# Nanobody variants against a gamma-glutamyl cyclotransferase

The target was a gamma-glutamyl cyclotransferase from Bacillota.

Target sequence: MKVEKRLNVAYGSNLNLGQMVMRCKAAKVYGKGMLKGYRLLFKGQMENAYCTIEKKRGGKVPVVVWELEPEDEKALDFYEGYPRFYEKEDVKVTLEDGTVITAMVYIMTDKILDRIHLNLPSRSYLETVKEGYKAAGFDETFIEEALAISEKAIKKYPPKFL

Starting nanobody, numbered sequentially along the chain: QWQLVESGGGLVQAGGSLRLSCTASGFTSSPDVMGWYRQTAGNEREWVAFIWLDGTTKYADSVKGRFTISRDNAKNTVYLQMNSLKPEDTAVYYCATIRRPDSGPGFGGSYWGQGTPVTVSS

Predicted structure:
Amino acid sequence: MKVEKRLNVAYGSNLNLGQMVMRCKAAKVYGKGMLKGYRLLFKGQMENAYCTIEKKRGGKVPVVVWELEPEDEKALDFYEGYPRFYEKEDVKVTLEDGTVITAMVYIMTDKILDRIHLNLPSRSYLETVKEGYKAAGFDETFIEEALAISEKAIKKYPPKFL
Amino acid sequence: QWQLVESGGGLVQAGGSLRLSCTASGFTSSPDVMGWYRQTAGNEREWVAFIWLDGTTKYADSVKGRFTISRDNAKNTVYLQMNSLKPEDTAVYYCATIRRPDSGPGFGGSYWGQGTPVTVSS
Repeated sequence: MKVEKRLNVAYGSNLNLGQMVMRCKAAKVYGKGMLKGYRLLFKGQMENAYCTIEKKRGGKVPVVVWELEPEDEKALDFYEGYPRFYEKEDVKVTLEDGTVITAMVYIMTDKILDRIHLNLPSRSYLETVKEGYKAAGFDETFIEEALAISEKAIKKYPPKFL
Repeated sequence: QWQLVESGGGLVQAGGSLRLSCTASGFTSSPDVMGWYRQTAGNEREWVAFIWLDGTTKYADSVKGRFTISRDNAKNTVYLQMNSLKPEDTAVYYCATIRRPDSGPGFGGSYWGQGTPVTVSS
């Protein structure tokens, strides 16, 4: 019985082609598009936050869709800390040609929310995400908006604990 | 502590060759994948070549047929043989790997060396 390939949505460091080659040696770009009804966020510890998304009416996040072989998904699960850190959801993506597809996305779990807050990423992680945006031709204002959300949250409710 | 140390960069004329080395230290087992990125002034880092423990290799289109990646697992060292060098190959070359999480979320990541400069003059 042939195990079918999986379509996977990338919105963070998995947009970075070199990083993705290292993580998933057989993955191929399926297409680029927009994940509607979501917004990009950074959550984690101080100077150690990572990308996630959450539902937001009227929001959108630019994405790359990857075609994963079964071993690629297994490897990516380990990298993402699935299911303890990130969970999987099926979402609809509007591709550049207008076609709507269903693909799997990793979203930060709410099971560890007392350890995960709106916060700022490390400089290295942010650079990795920005390189992915530039390579994909995405508007970096999505990243700027996510950073601004974290900065506002930190000023209003400064994290007193890790 | 994980460290990646590159060596072998320098100045070479177009058509020439260089061999880069990267030694990984500070971990208990060989990284599954190691390889190279490069960065030219004013541009983003681009991947060049990767090699896995099982011998699988991948090359960026711009270097296929000219560059060869290899590894010595006993020394935790990866090599990049760069032949038929062009001025466009001028860049800082970075060794890279990823760490897979051993026991929980948030512990994986990419690791980078300090870089070794390569200048190819015409």

All structures and binding effects were predicted computationally rather than measured.

## Side chains of CDR2 and CDR3

The first variant, W52Q+I98H, placed polar residues at two hydrophobic positions in the binder's CDR2 and CDR3 loops. What Trp52 and Ile98 touched was unknown, because the starting design could not be placed reliably on the target. With these edits, engagement was predicted to be impaired. The variant also lacked a reliable pose, and the start remained the running best.

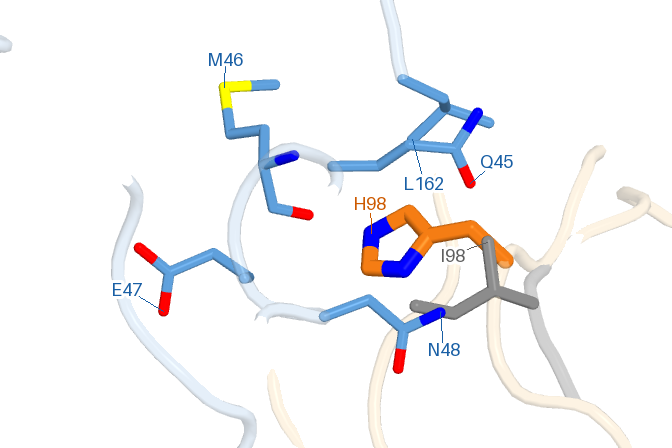
I98H near target Gln45, Met46 and Glu47, with the old binder overlaid on the new pose, the old side chain gray, the new one orange and target residues blue. These views use one predicted model apiece and draw its polar contacts as dashes; some don't hold up in repeat predictions, and the text doesn't count them.

I98Y+R100L introduced an aromatic ring and removed a positive charge in CDR3. Predicted binding strength was lower than for the running best. No dependable contacts emerged, and the loss could not be assigned to either edit.

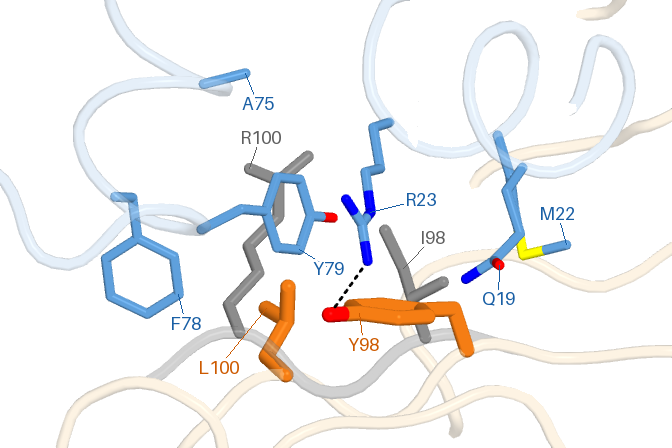
I98Y+R100L with target Met22, Arg23, Phe78 and Tyr79.

K58E+S110T reversed a charge in CDR2 and added a methyl group late in CDR3. The pair tended to worsen modelled binding. Its placement was too uncertain to suggest why.

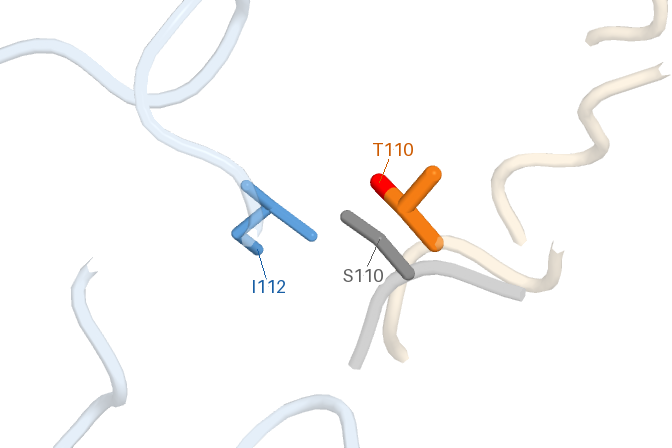
S110T near target Ile112, with the old binder overlaid on the new pose.

T56Y exchanged a small CDR2 residue, with no established partner, for a large aromatic one. Engagement was expected to suffer. The added bulk may have been unfavorable, although no trustworthy pose supported that inference.

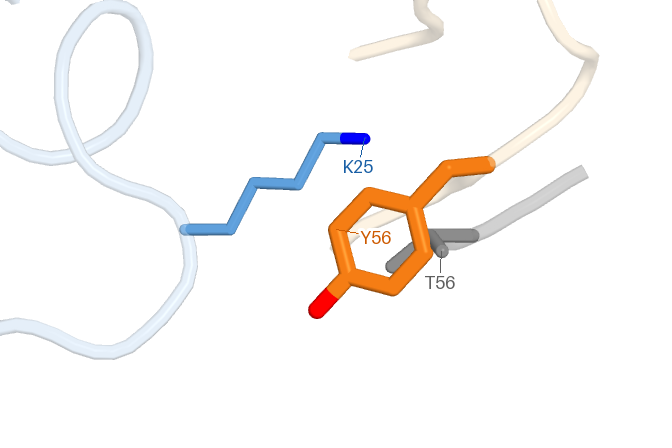
T56Y with target Lys25.

F50W enlarged an aromatic side chain at the beginning of CDR2. Computed binding fell below that of the running best. The binder's position stayed unresolved, leaving the result unexplained.

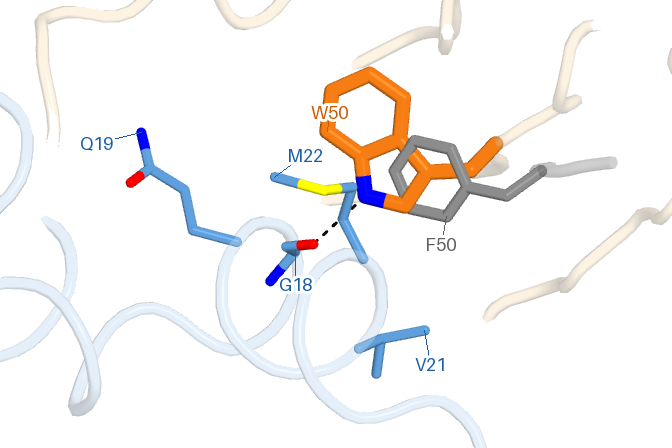
F50W with target Gly18, Gln19, Val21 and Met22.

S110Y kept a hydroxyl at this CDR3 position but carried it on a large ring. The edit tended to weaken predicted binding. A preference for a smaller residue was plausible, but there were no reliable contacts to check.

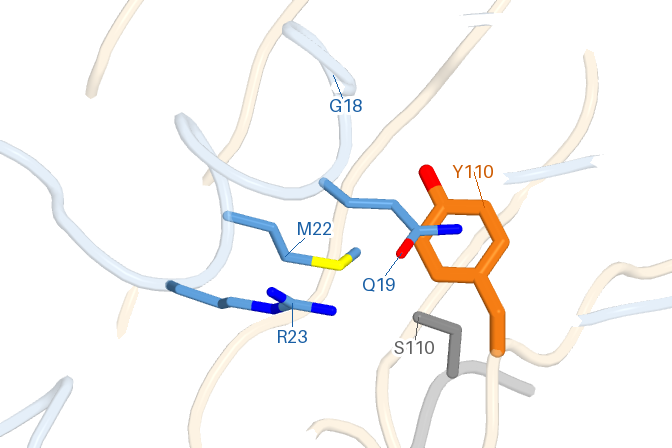
S110Y with target Gly18, Gln19, Met22 and Arg23.

S103T+S110G altered two CDR3 serines, branching one and removing the side chain of the other. A binder carrying both was predicted to engage less well. Glycine may have loosened the loop, though the pose was uncertain and neither edit was tested alone.

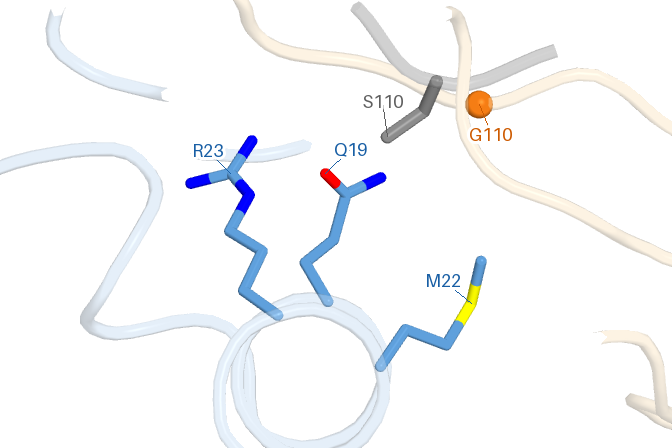
S110G with target Gln19, Met22 and Arg23.

W52V+I98K shrank the CDR2 tryptophan and put a positive charge in CDR3. Modelled binding was weaker than for the running best, again without a settled pose. Like the first variant, this one gave up hydrophobic surface at both positions, a possible common cause.

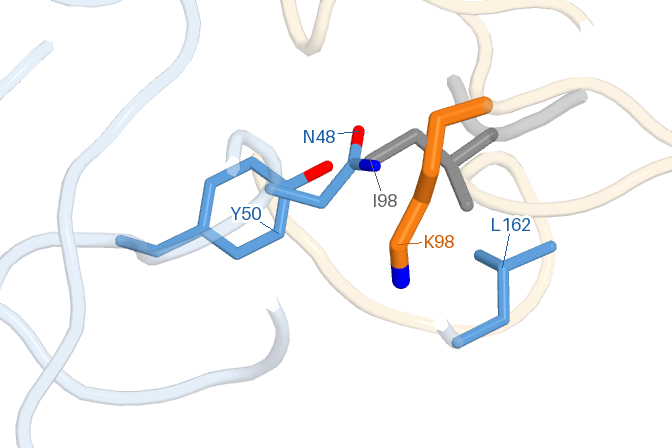
I98K near target Asn48, Tyr50 and Leu162, with the old binder overlaid on the new pose.

R100W+P101Y replaced neighboring arginine and proline residues in CDR3 with aromatics. The combination tended to reduce computed binding. The extra ring surface produced no credible placement from which to infer a reason.

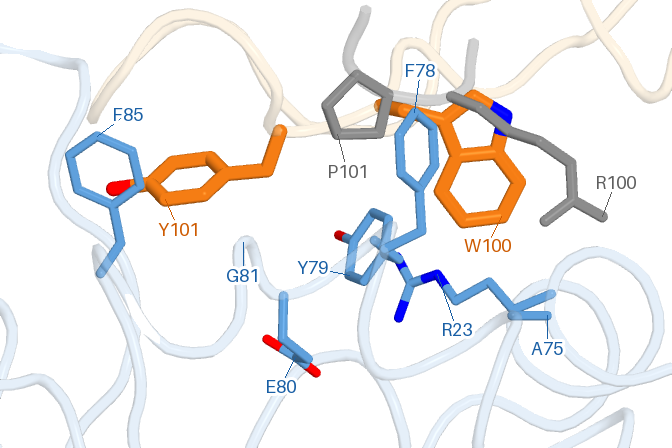
R100W+P101Y with target Phe78, Tyr79, Gly81 and Phe85.

W52D+R100F traded a ring for an acid in CDR2 and a base for a ring in CDR3. Engagement was predicted to be impaired. Contacts remained undefined, so the two effects could not be separated.

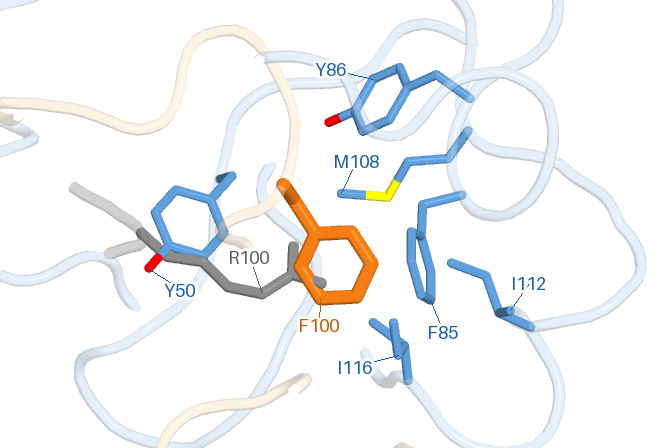
R100F near target Tyr50, Phe85 and Tyr86, with the old binder overlaid on the new pose.

## CDR1 and further loop positions

V33A trimmed a hydrophobic side chain in the binder's CDR1. Expected binding strength was lower than for the running best. Lost packing surface was a possible cause, but the model offered no dependable pose.

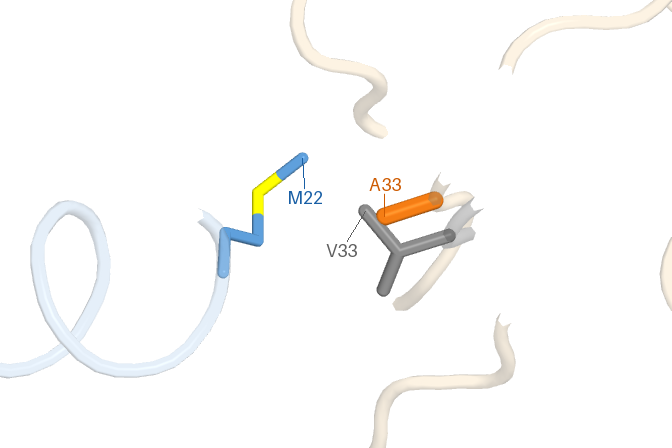
V33A with target Met22.

D54Y+T97L removed a negative charge from CDR2 and made the base of CDR3 more hydrophobic. These edits tended to worsen predicted binding, for reasons the uncertain structure did not reveal. The starting design was still the running best.

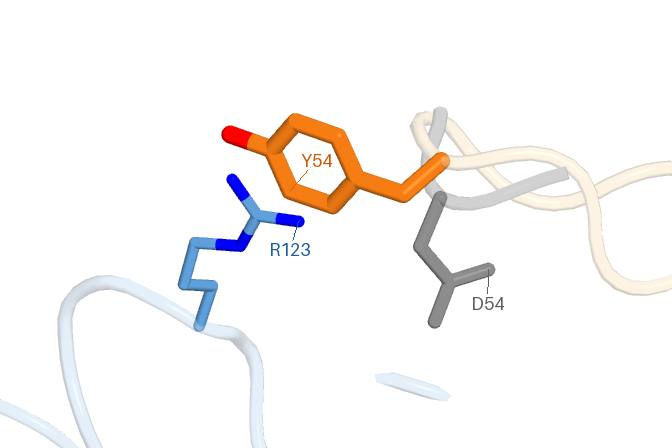
D54Y near target Arg123, with the old binder overlaid on the new pose.

F107P+S110V replaced a phenylalanine and a serine in CDR3, neither of which had assignable contacts. With both edits, engagement was predicted to be greatly enhanced, and the variant became the running best. The binder now adopted a well-defined pose, with Pro107 nestled against target Tyr50, Glu80, Phe85 and Tyr86, and Val110 against target Gln19. Proline may have stiffened the loop while fitting a largely aromatic patch, and valine offered compact nonpolar surface, unlike the threonine, tyrosine and glycine tried earlier. Neither edit could be credited alone.

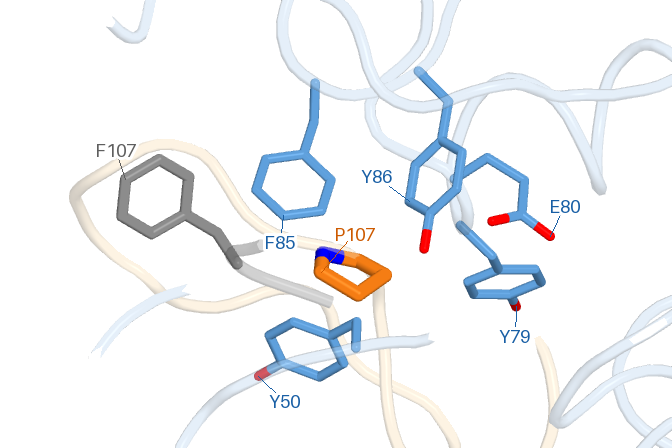
F107P among target Tyr50, Tyr79, Glu80, Phe85 and Tyr86, with the old binder overlaid on the new pose.

## CDR3 at target Phe78

R100P changed a CDR3 arginine that rested against target Phe78. Predicted binding strength was higher than for the running best, and the edit was carried forward. Pro100 kept the Phe78 contact, while a hydrogen bond from binder Thr56 to target Lys25 disappeared. The contacts therefore did not explain the gain, although proline may have helped hold the loop in its bound shape.

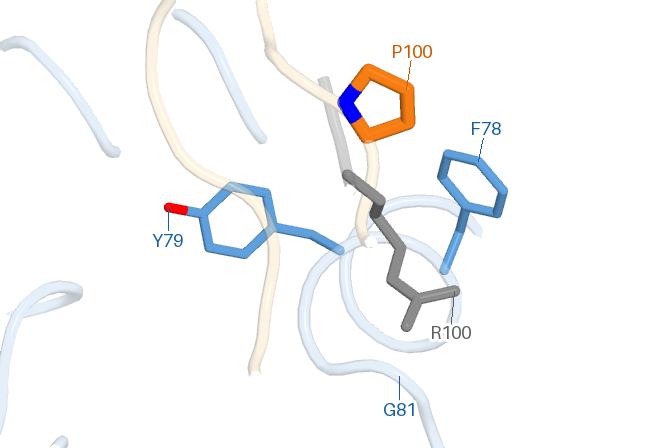
R100P with target Phe78, Tyr79 and Gly81.

P100D put an acid in place of that proline beside target Phe78. It tended to worsen modelled binding, so Pro100 was retained. Asp100 still touched Phe78, but binder Pro107 lost contact with target Tyr79, and binder Val110 with target Met22. These changes suggested that position 100 influenced how the rest of CDR3 sat. A carboxylate was probably also a poor partner for an aromatic face.

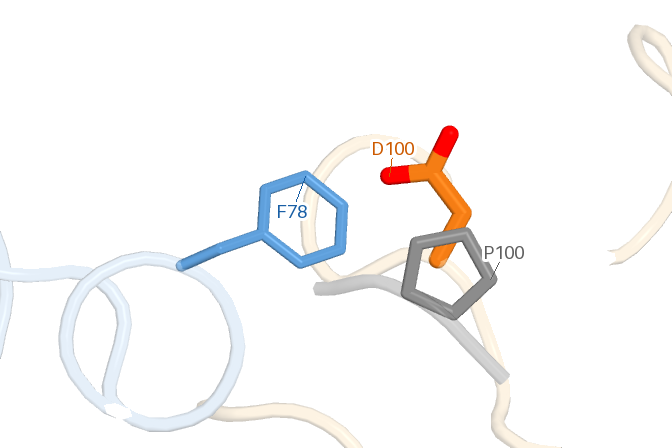
P100D with target Phe78.

## Contacts around target Lys25 and Phe85

W52T removed the CDR2 indole that lay against target Met22 and Lys25. Engagement was predicted to be severely impaired, and the edit was dropped. The binder could no longer be placed with confidence. Threonine was probably too small to cover the methionine and the aliphatic stretch of the lysine. This reading also fitted the earlier glutamine, valine and aspartate variants, although each of those carried a second edit.

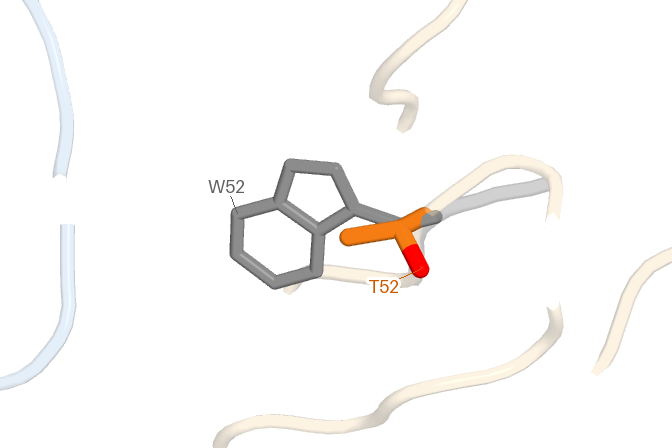
W52T, with the old binder overlaid on the new pose and no target residue close enough to draw.

T56S+P105I changed CDR2 Thr56, which leaned on target Lys25, and CDR3 Pro105, which lay against target Phe85. Computed binding was stronger than for the running best, and both edits were kept. Ser56 formed a hydrogen bond to Lys25, whereas Ile105 only grazed target Gln45, Tyr50, Phe85 and Ile116. Elsewhere, binder Pro101 gained contact with target Gly81, and binder Ser103 hydrogen-bonded to target Arg84. A salt bridge from binder Glu44 to target Lys134 was lost, as was the contact of binder Pro107 with target Tyr79. The new hydrogen bonds and a resettled CDR3 may have outweighed these losses, but the share of each edit was unknown.

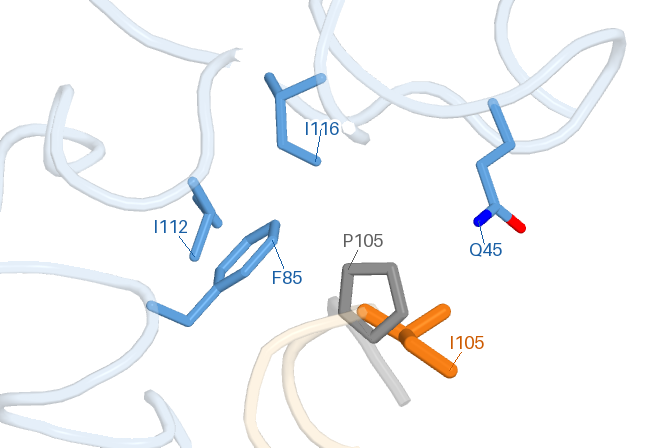
P105I with target Gln45, Phe85, Ile112 and Ile116.

## The whole interface

The best design overall was T56S+R100P+P105I+F107P+S110V. It had a confidently modelled interface and was predicted to bind far better than the start.

Final sequence: QWQLVESGGGLVQAGGSLRLSCTASGFTSSPDVMGWYRQTAGNEREWVAFIWLDGSTKYADSVKGRFTISRDNAKNTVYLQMNSLKPEDTAVYYCATIRPPDSGIGPGGVYWGQGTPVTVSS

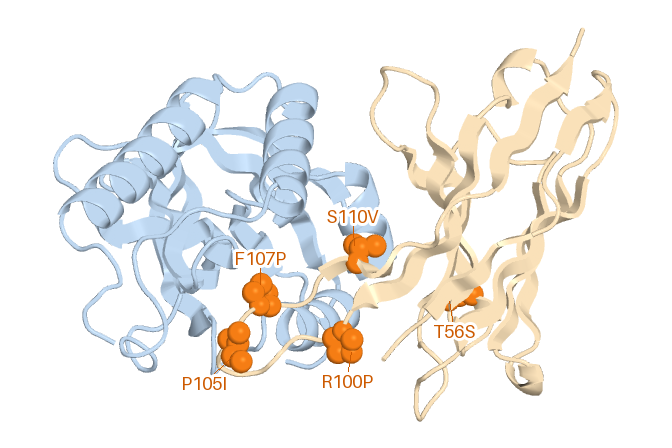
The final complex, with the target pale blue, the binder pale orange and side chains that differ from the start as orange spheres.

The predictions favored hydrophobic coverage of the target helix spanning Gly18 to Arg23. Binder Val33, Phe50, Trp52, Ile98 and Val110 surrounded target Met22, while framework Trp47 met target Gly18 and Val21, and framework Tyr37 hydrogen-bonded to the Gly18 backbone. Just beyond the helix, target Lys25 took polar partners: a salt bridge from binder Asp54, a hydrogen bond from Ser56 and another, to its backbone, from Lys58.

Against the target's aromatic residues, the predictions favored compact, rigid CDR3 side chains, with Pro100 and Pro101 on target Phe78, and Pro107 among target Tyr50, Phe85 and Tyr86. Small residues supplied hydrogen bonds, from the binder Gly108 backbone to target Tyr79 and from binder Ser103 to target Arg84.

The clearest changes to avoid were shrinking binder Trp52 and placing aspartate at position 100. Larger aromatics at binder positions 50, 56 and 110 and alanine at 33 were also disfavored, although only in a background without a reliable pose. Overall, the models favored a binder with a large aromatic against target Met22, acidic and hydroxyl partners for target Lys25, and a proline-rich CDR3 across the aromatic patch.